Engineer: The target is UPF0235 protein NITLEN_40402 from Nitrospiraceae: MTHPIVQDTKGGAIITIQVQPKASKSECVGLHGDALKVRVAAPPIDGRANDALLAFLAAQLKVPPSTLAIQAGAVGRHKRVLCTTLHAAEVLARLGLTAAKGPVV

The starting antibody Fv, numbered sequentially along each chain, is: VH: EVQLVESGGSVVQPGRALRLSCAASGITLSDHEMYWVRQAPGKGLEWLGVIRSKDGKTYYADSVKGRFTISRDNSKNTLYLQMNSLRIEDTAVYYCAKRPDFFSDGENGKEVWGQGTTVTVSS VL: QSVLTQPRSVSGSPGQSVTISCTGTSSDVGGFNFVSWYQQHPGKAPKFMIYDDDERLSGVPDRFSGSKSGNTASLIISGLQAEDEADYYCSSDLVNYRMVFGGGTQLTVL

The predicted pose of the binder on its target:
Amino acid sequence: MTHPIVQDTKGGAIITIQVQPKASKSECVGLHGDALKVRVAAPPIDGRANDALLAFLAAQLKVPPSTLAIQAGAVGRHKRVLCTTLHAAEVLARLGLTAAKGPVV
Amino acid sequence: EVQLVESGGSVVQPGRALRLSCAASGITLSDHEMYWVRQAPGKGLEWLGVIRSKDGKTYYADSVKGRFTISRDNSKNTLYLQMNSLRIEDTAVYYCAKRPDFFSDGENGKEVWGQGTTVTVSS
Amino acid sequence: QSVLTQPRSVSGSPGQSVTISCTGTSSDVGGFNFVSWYQQHPGKAPKFMIYDDDERLSGVPDRFSGSKSGNTASLIISGLQAEDEADYYCSSDLVNYRMVFGGGTQLTVL
Repeated sequence: MTHPIVQDTKGGAIITIQVQPKASKSECVGLHGDALKVRVAAPPIDGRANDALLAFLAAQLKVPPSTLAIQAGAVGRHKRVLCTTLHAAEVLARLGLTAAKGPVV
Repeated sequence: EVQLVESGGSVVQPGRALRLSCAASGITLSDHEMYWVRQAPGKGLEWLGVIRSKDGKTYYADSVKGRFTISRDNSKNTLYLQMNSLRIEDTAVYYCAKRPDFFSDGENGKEVWGQGTTVTVSS
Repeated sequence: QSVLTQPRSVSGSPGQSVTISCTGTSSDVGGFNFVSWYQQHPGKAPKFMIYDDDERLSGVPDRFSGSKSGNTASLIISGLQAEDEADYYCSSDLVNYRMVFGGGTQLTVL
């Protein structure tokens, strides 16, 4: 079953991410299955990877870090990140995922 | 080798307080998400709460929020569960646990549970 | 208090397959949450088996598999063996690093 990578909810937009830690730099790699693959420059320690992911996303989305939270997957490699201040369309736009004007995610 | 050893379980009367300890060896507790879980006699597992790694923020199950407090002493590499206003239904084996983390390899990535410590609340 | 429903018991014969269900709501199993599975033998601490709905931890035999559809997660044990006789718990990740366990299922191997 495939979900959109970014979906609107009552509480904000949910972004589905597959995290790859131990990267030399943090970067958005692209779509990988039904998730956005993101490399994070963080030590291989669970809480550090989550913090690095949220800091990276806040910078990419140009939002305060306090508006992002781990919705699900705090200890797993797949994460659902809630952004409380943007709708899904704006998240996709700021991540550069709507450049083709397509509905494909 | 990573080990977690709980202690401090005892028989106490309702309304009393008790502090459980979880001594860790082979890991640095502040690097990991740490949980408390309990299991009443003949019953299932109940998650109680978590302390996050570096920032030490805590989150609790509704059943214990306001009565139980998780903390740690990094200099002693020890996790604590402070239990206040104990009730008969708090009778259980209490476990501390480090969850596996797929970002790590070797001993840091493995699931670890303590052996449990028994708390009995009775008059 | 558990919000995830599991059957109290299931049974099977060696070599057969059994399925253990874990049913919740769209706010704890369906939608955006991730389900994990634990095995607990009598007198022992639980063992973490599966995370992210269907990812086995290293060292877990591939005869254990997880899946999720709608508001129900499933643990499937194929090629059932005597040592699989144990209690099984599902759990779900909730917001703010919280989690909840299912009520547990006693598996008997006949």

Analyst: All structures and binding effects discussed here come from computer prediction, not from laboratory measurement.

Engineer: What does heavy F102L do in the first trial?

Analyst: Predicted binding is improved, so it becomes the baseline. The CDR-H3 phenylalanine only grazes target V19, V75 and R77. Leucine rests against V75, and its backbone hydrogen-bonds to V75 and R77. Heavy K98 also gains a salt bridge to target D46. The smaller side chain probably lets the loop settle closer.

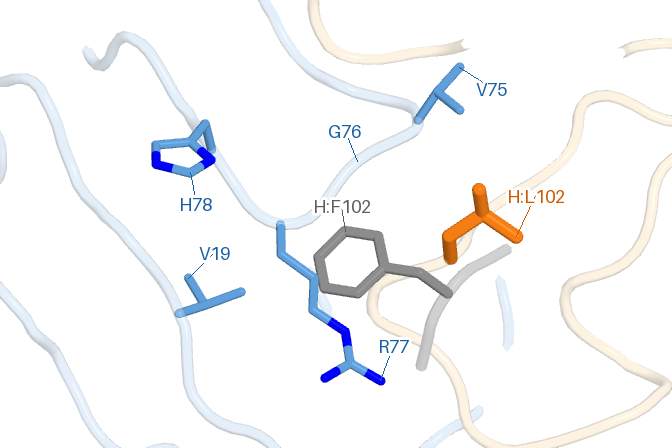
Heavy F102L near target V19, V75 and R77, with the old side chain gray, the new one orange and target residues blue. The close-ups each come from a single predicted structure, whose polar contacts are dashed; the text counts only contacts that most of the models share.

Engineer: And light F34S, in CDR-L1?

Analyst: Predicted affinity decreases. The ring lies against target A72, G73, H78, K79 and R80, whereas serine just brushes V75 and H78. The pose shifts, and heavy R52 and K98 lose their salt bridges, suggesting that the ring helps position the whole antibody.

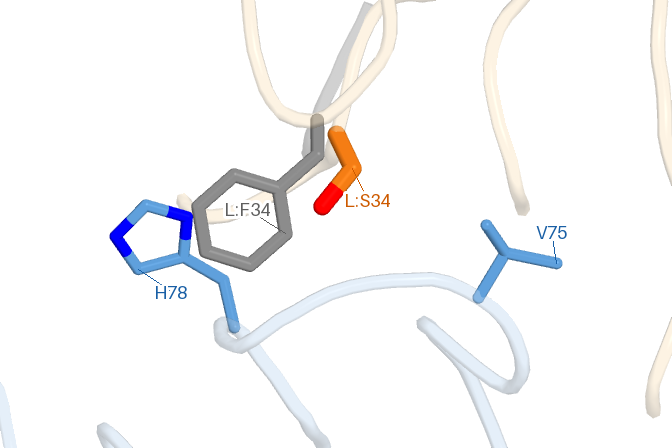
Light F34S near target V75 and H78, with the old binder overlaid on the new pose.

Engineer: What about heavy H32S, in CDR-H1?

Analyst: It is a better predicted binder and the new baseline. Histidine hydrogen-bonds to target D46, which serine hardly reaches. However, the backbones of heavy D31 and E33 now bond to D46, so removing bulk seems to let the main chain approach.

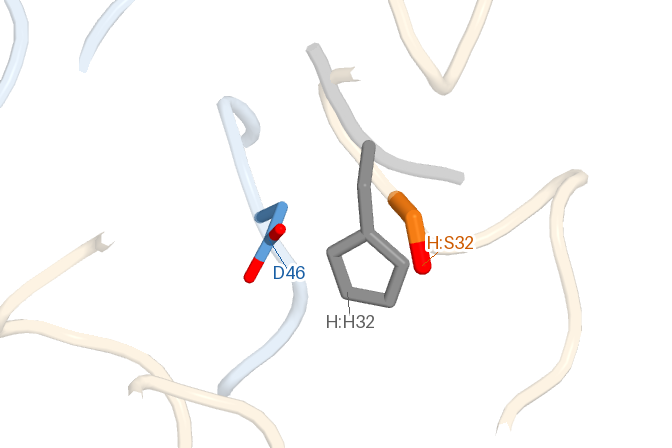
Heavy H32S beside target D46.

Engineer: How does heavy G109P fare?

Analyst: It is predicted to bind far worse. This CDR-H3 glycine only skims target D46, and proline makes no lasting contact. Yet heavy D31 and E33 lose their backbone bonds to D46. Proline's restricted backbone may reshape the loop and disturb its neighbors.

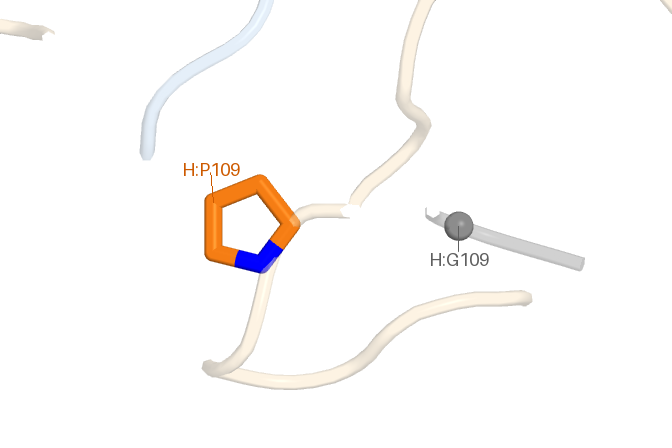
Heavy G109P, with the old binder overlaid on the new pose and no target residue near enough to draw.

Engineer: What happens with light D93Y, in CDR-L3?

Analyst: Predicted binding is sharply reduced. Aspartate touches target A72 and hydrogen-bonds to the backbone of G73 and A74. With tyrosine, the complex cannot be placed reliably, so its contacts are unknown. Plausibly, a large ring cannot replace a short acceptor tucked against backbone.

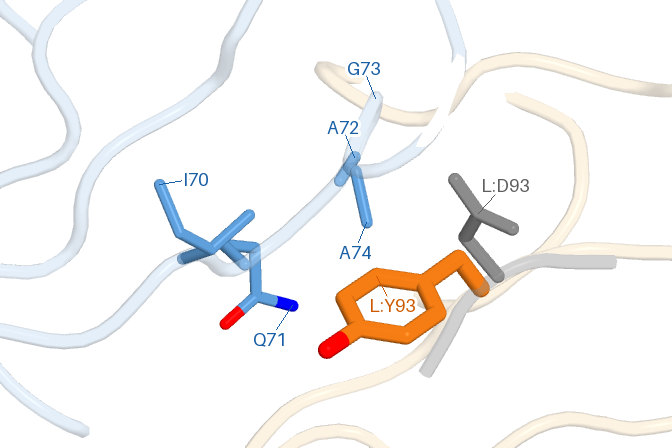
Light D93Y beside target A72, G73 and A74.

Engineer: Heavy D101, in CDR-H3, sits near another acid, target D46. What does D101N do?

Analyst: It is predicted to be very harmful. Asparagine removes the like-charge pairing and hydrogen-bonds to D46, but gives up the bond to the target G47 backbone. Heavy R52 loses its G47 bond too. The aspartate's place in this network apparently outweighs any repulsion.

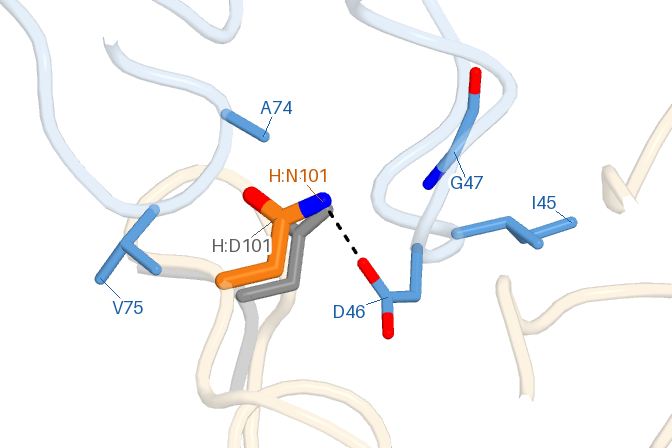
Heavy D101N beside target D46 and G47.

Engineer: What about heavy S104L + light F34Y?

Analyst: Predicted affinity increases, and both are carried into the baseline. In CDR-H3, leucine trades serine's hydrogen bonds to target D46 for nonpolar contact with P44, while still touching I45. Tyrosine covers the same five target residues as phenylalanine. Neither mutation is tested alone, so neither can take the credit.

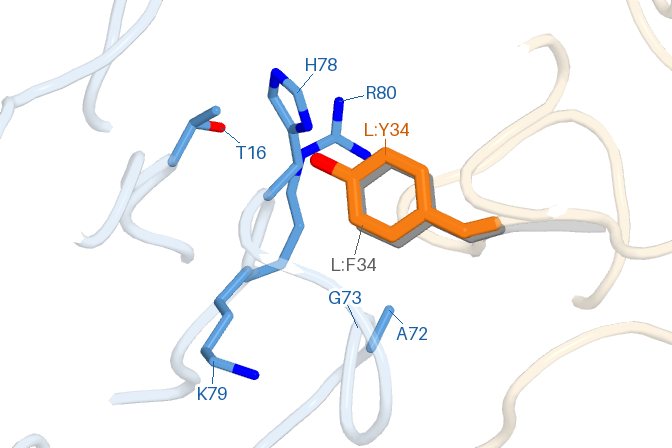
Light F34Y beside target A72, G73, H78, K79 and R80.

Engineer: And light F32W + Y34S, both in CDR-L1?

Analyst: The result is a much poorer predicted binder. Tryptophan keeps phenylalanine's contacts with target Q7, T9, I14 and R80 and adds Q71, but serine retains only A72 from tyrosine's patch. Heavy R52 and S53 also lose hydrogen bonds. This trial alone cannot divide the blame.

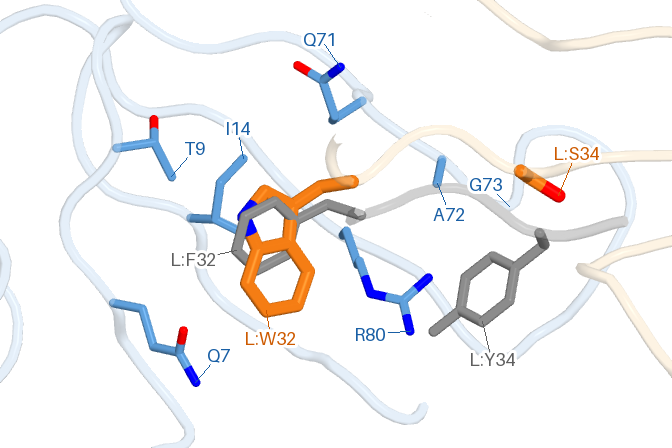
Light F32W + Y34S near target Q7, T9, I14, Q71, A72 and R80.

Engineer: How about heavy R52S + light Y34D?

Analyst: Predicted affinity decreases steeply, and no dependable pose emerges. The pair removes both the light-chain ring and the CDR-H2 arginine that forms a salt bridge with target D51 and bonds to the G47 backbone. Either loss could be responsible.

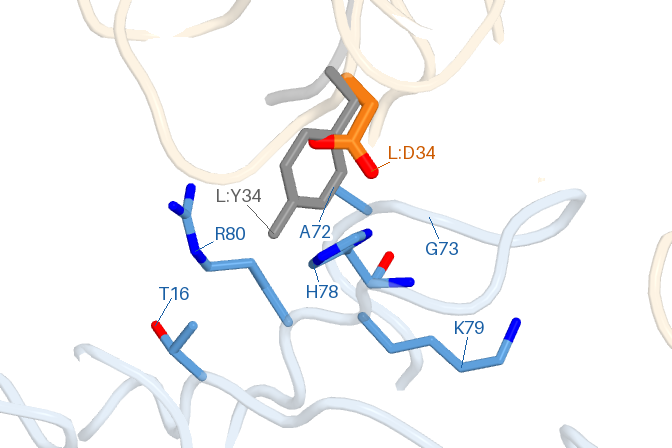
Light Y34D near target A72, G73 and H78 to R80, with the variant overlaid on the earlier pose.

Engineer: What does light Y34S do by itself?

Analyst: Predicted binding is reduced. Serine hydrogen-bonds to the target G73 backbone but gives up the ring's broad contact, and heavy D105 loses its salt bridge to target R77. The drop is smaller than with light F32W included, suggesting that tryptophan adds a cost there despite its extra contact.

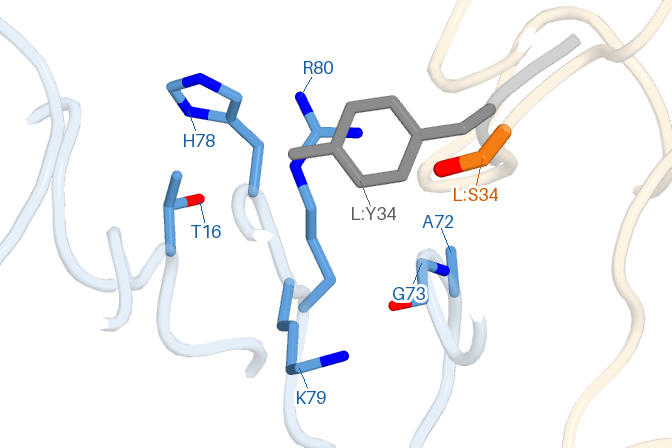
Light Y34S beside target A72, G73 and H78 to R80.

Engineer: And heavy D31N, in CDR-H1?

Analyst: Predicted binding is essentially unchanged, and the baseline keeps aspartate. Asparagine still touches target I45, though the backbone bond to D46 disappears. The charge seems dispensable here.

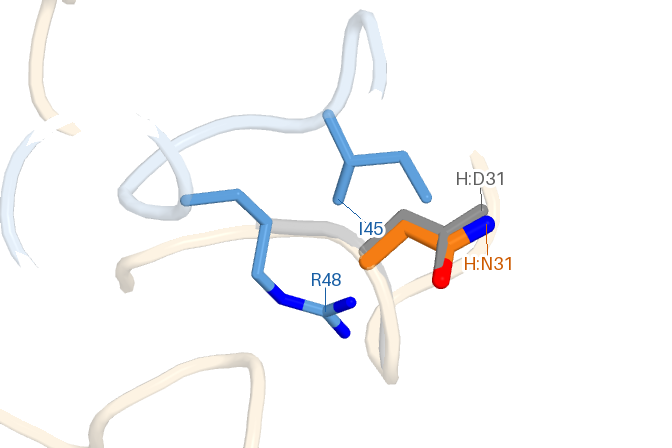
Heavy D31N near target I45 and R48.

Engineer: What about heavy E33M, in the same loop?

Analyst: It is predicted to bind much worse. Methionine keeps glutamate's backbone bond to target D46 and its contact with D46 and G47, so the local contacts do not explain the drop. Heavy R52 and S53 lose hydrogen bonds to target G47 and R48, so perhaps glutamate helps organize those neighbors.

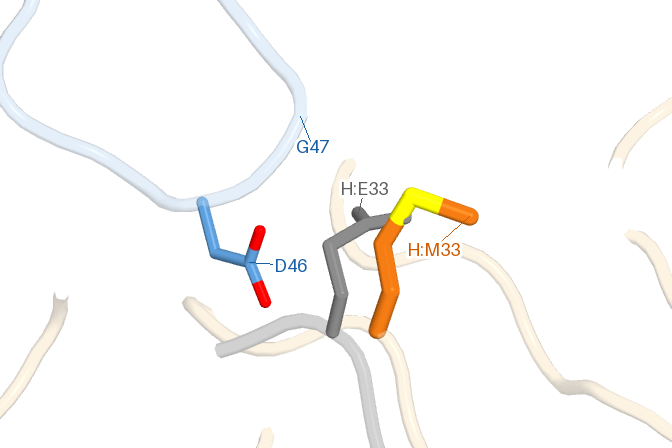
Heavy E33M beside target D46 and G47.

Engineer: How does light Y34Q compare?

Analyst: It is a poorer predicted binder. Glutamine touches target A72 and hydrogen-bonds to the backbone of G73 and H78, but leaves K79 and R80. As with serine, new polar bonds apparently cannot replace a flat ring lying along those long side chains.

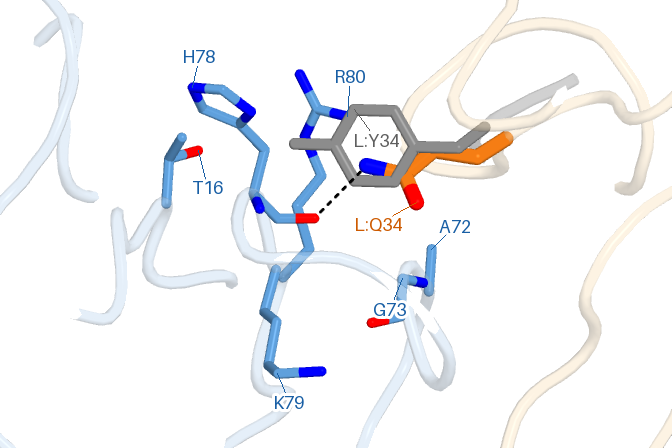
Light Y34Q beside target A72, G73 and H78 to R80.

Engineer: What happens with heavy R52H?

Analyst: Predicted binding is greatly reduced. Histidine hydrogen-bonds to target D51, but the salt bridge and the G47 backbone bond are gone. Shorter and mostly neutral, it probably cannot serve both partners as arginine does.

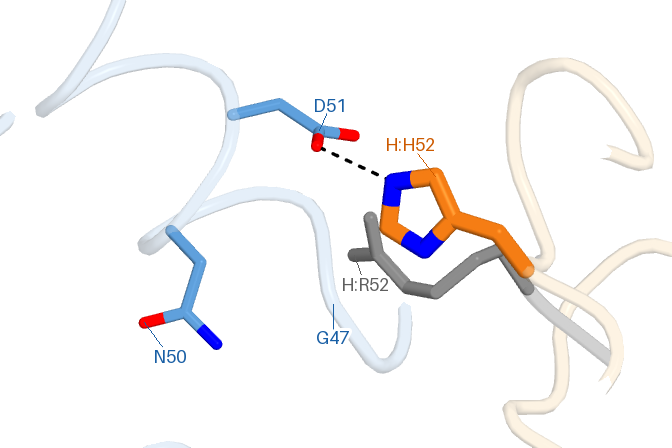
Heavy R52H near target G47, N50 and D51.

Engineer: And heavy R52N?

Analyst: This mutation is predicted to be severely harmful. Asparagine holds no stable contact with the target, and heavy E33 comes away from target G47. Every replacement tried here sacrifices reach and positive charge, which suggests that those properties matter.

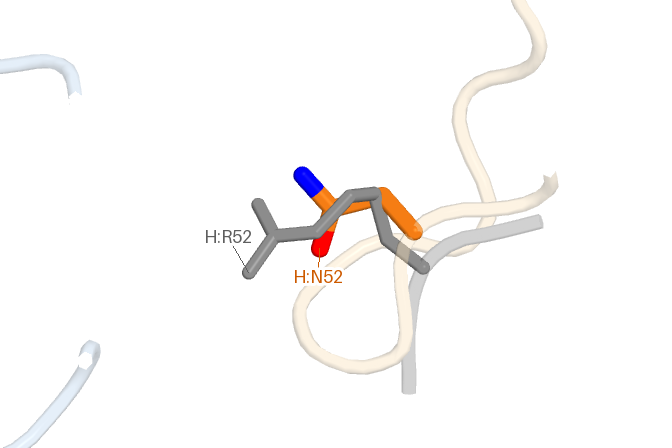
Heavy R52N, with the old binder overlaid on the new pose and no target residue near enough to draw.

Engineer: What does heavy F103P do, in CDR-H3?

Analyst: Predicted affinity decreases by a wide margin. Phenylalanine nestles among target V19, Q20, P21, V40 and A49, and its backbone bonds to R77. Proline reaches only P21 and K22, and heavy D31 and E33 lose their bonds to target D46. Both the missing ring and the constrained backbone may contribute.

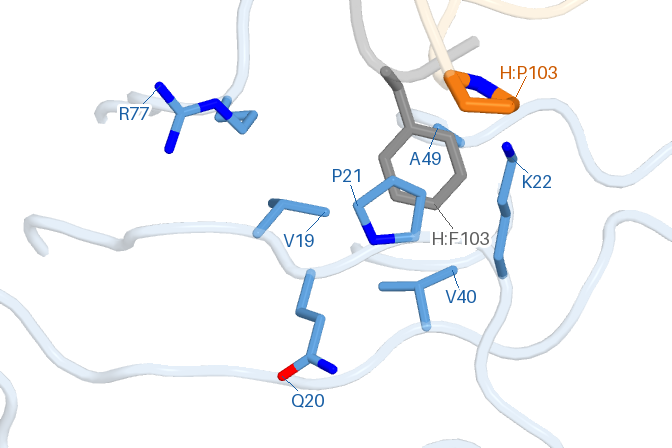
Heavy F103P among target V19, Q20, P21, K22, V40, A49 and R77.

Engineer: Which design is best overall?

Analyst: The one carrying heavy H32S + F102L + S104L and light F34Y. It is predicted to bind far better than the start, with a confidently modelled interface: VH: EVQLVESGGSVVQPGRALRLSCAASGITLSDSEMYWVRQAPGKGLEWLGVIRSKDGKTYYADSVKGRFTISRDNSKNTLYLQMNSLRIEDTAVYYCAKRPDLFLDGENGKEVWGQGTTVTVSS VL: QSVLTQPRSVSGSPGQSVTISCTGTSSDVGGFNYVSWYQQHPGKAPKFMIYDDDERLSGVPDRFSGSKSGNTASLIISGLQAEDEADYYCSSDLVNYRMVFGGGTQLTVL

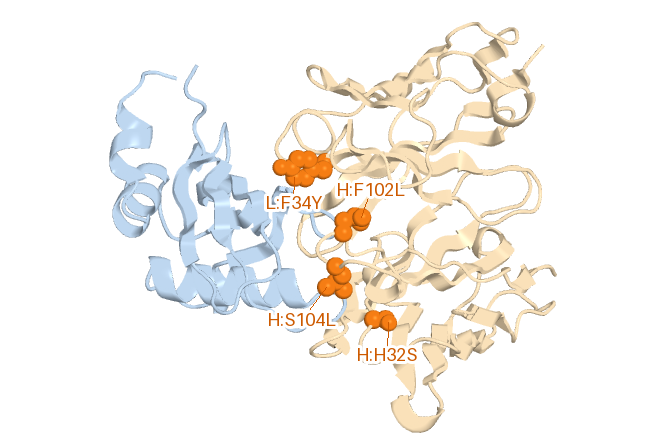
The whole final complex, with the target pale blue, the binder pale orange and side chains that differ from the start as orange spheres.

Engineer: So what does this target want from a binder?

Analyst: Around target P44 to D51, the predictions favor a polar network: a long, positive arginine at heavy 52, acids at heavy 33 and 101, and a small residue at heavy 32 that leaves room for backbone bonds. Heavy 31 tolerates aspartate or asparagine.

In CDR-H3, they favor leucine at heavy 102 against target V75 and phenylalanine at heavy 103 in the largely nonpolar patch around target V19, P21 and V40. Leucine at heavy 104 fits beside target P44 and I45, though its benefit is not isolated.

On the light chain, they favor an aromatic ring at 34 across target A72, G73 and H78 to R80, aspartate at 93 against the target G73 and A74 backbone, and probably phenylalanine over tryptophan at 32.

They disfavor proline at heavy 103 or 109, bulk at light 93, polar replacements for the light 34 ring, and neutralizing heavy 33, 52 or 101, even where the new residue offers a hydrogen bond of its own.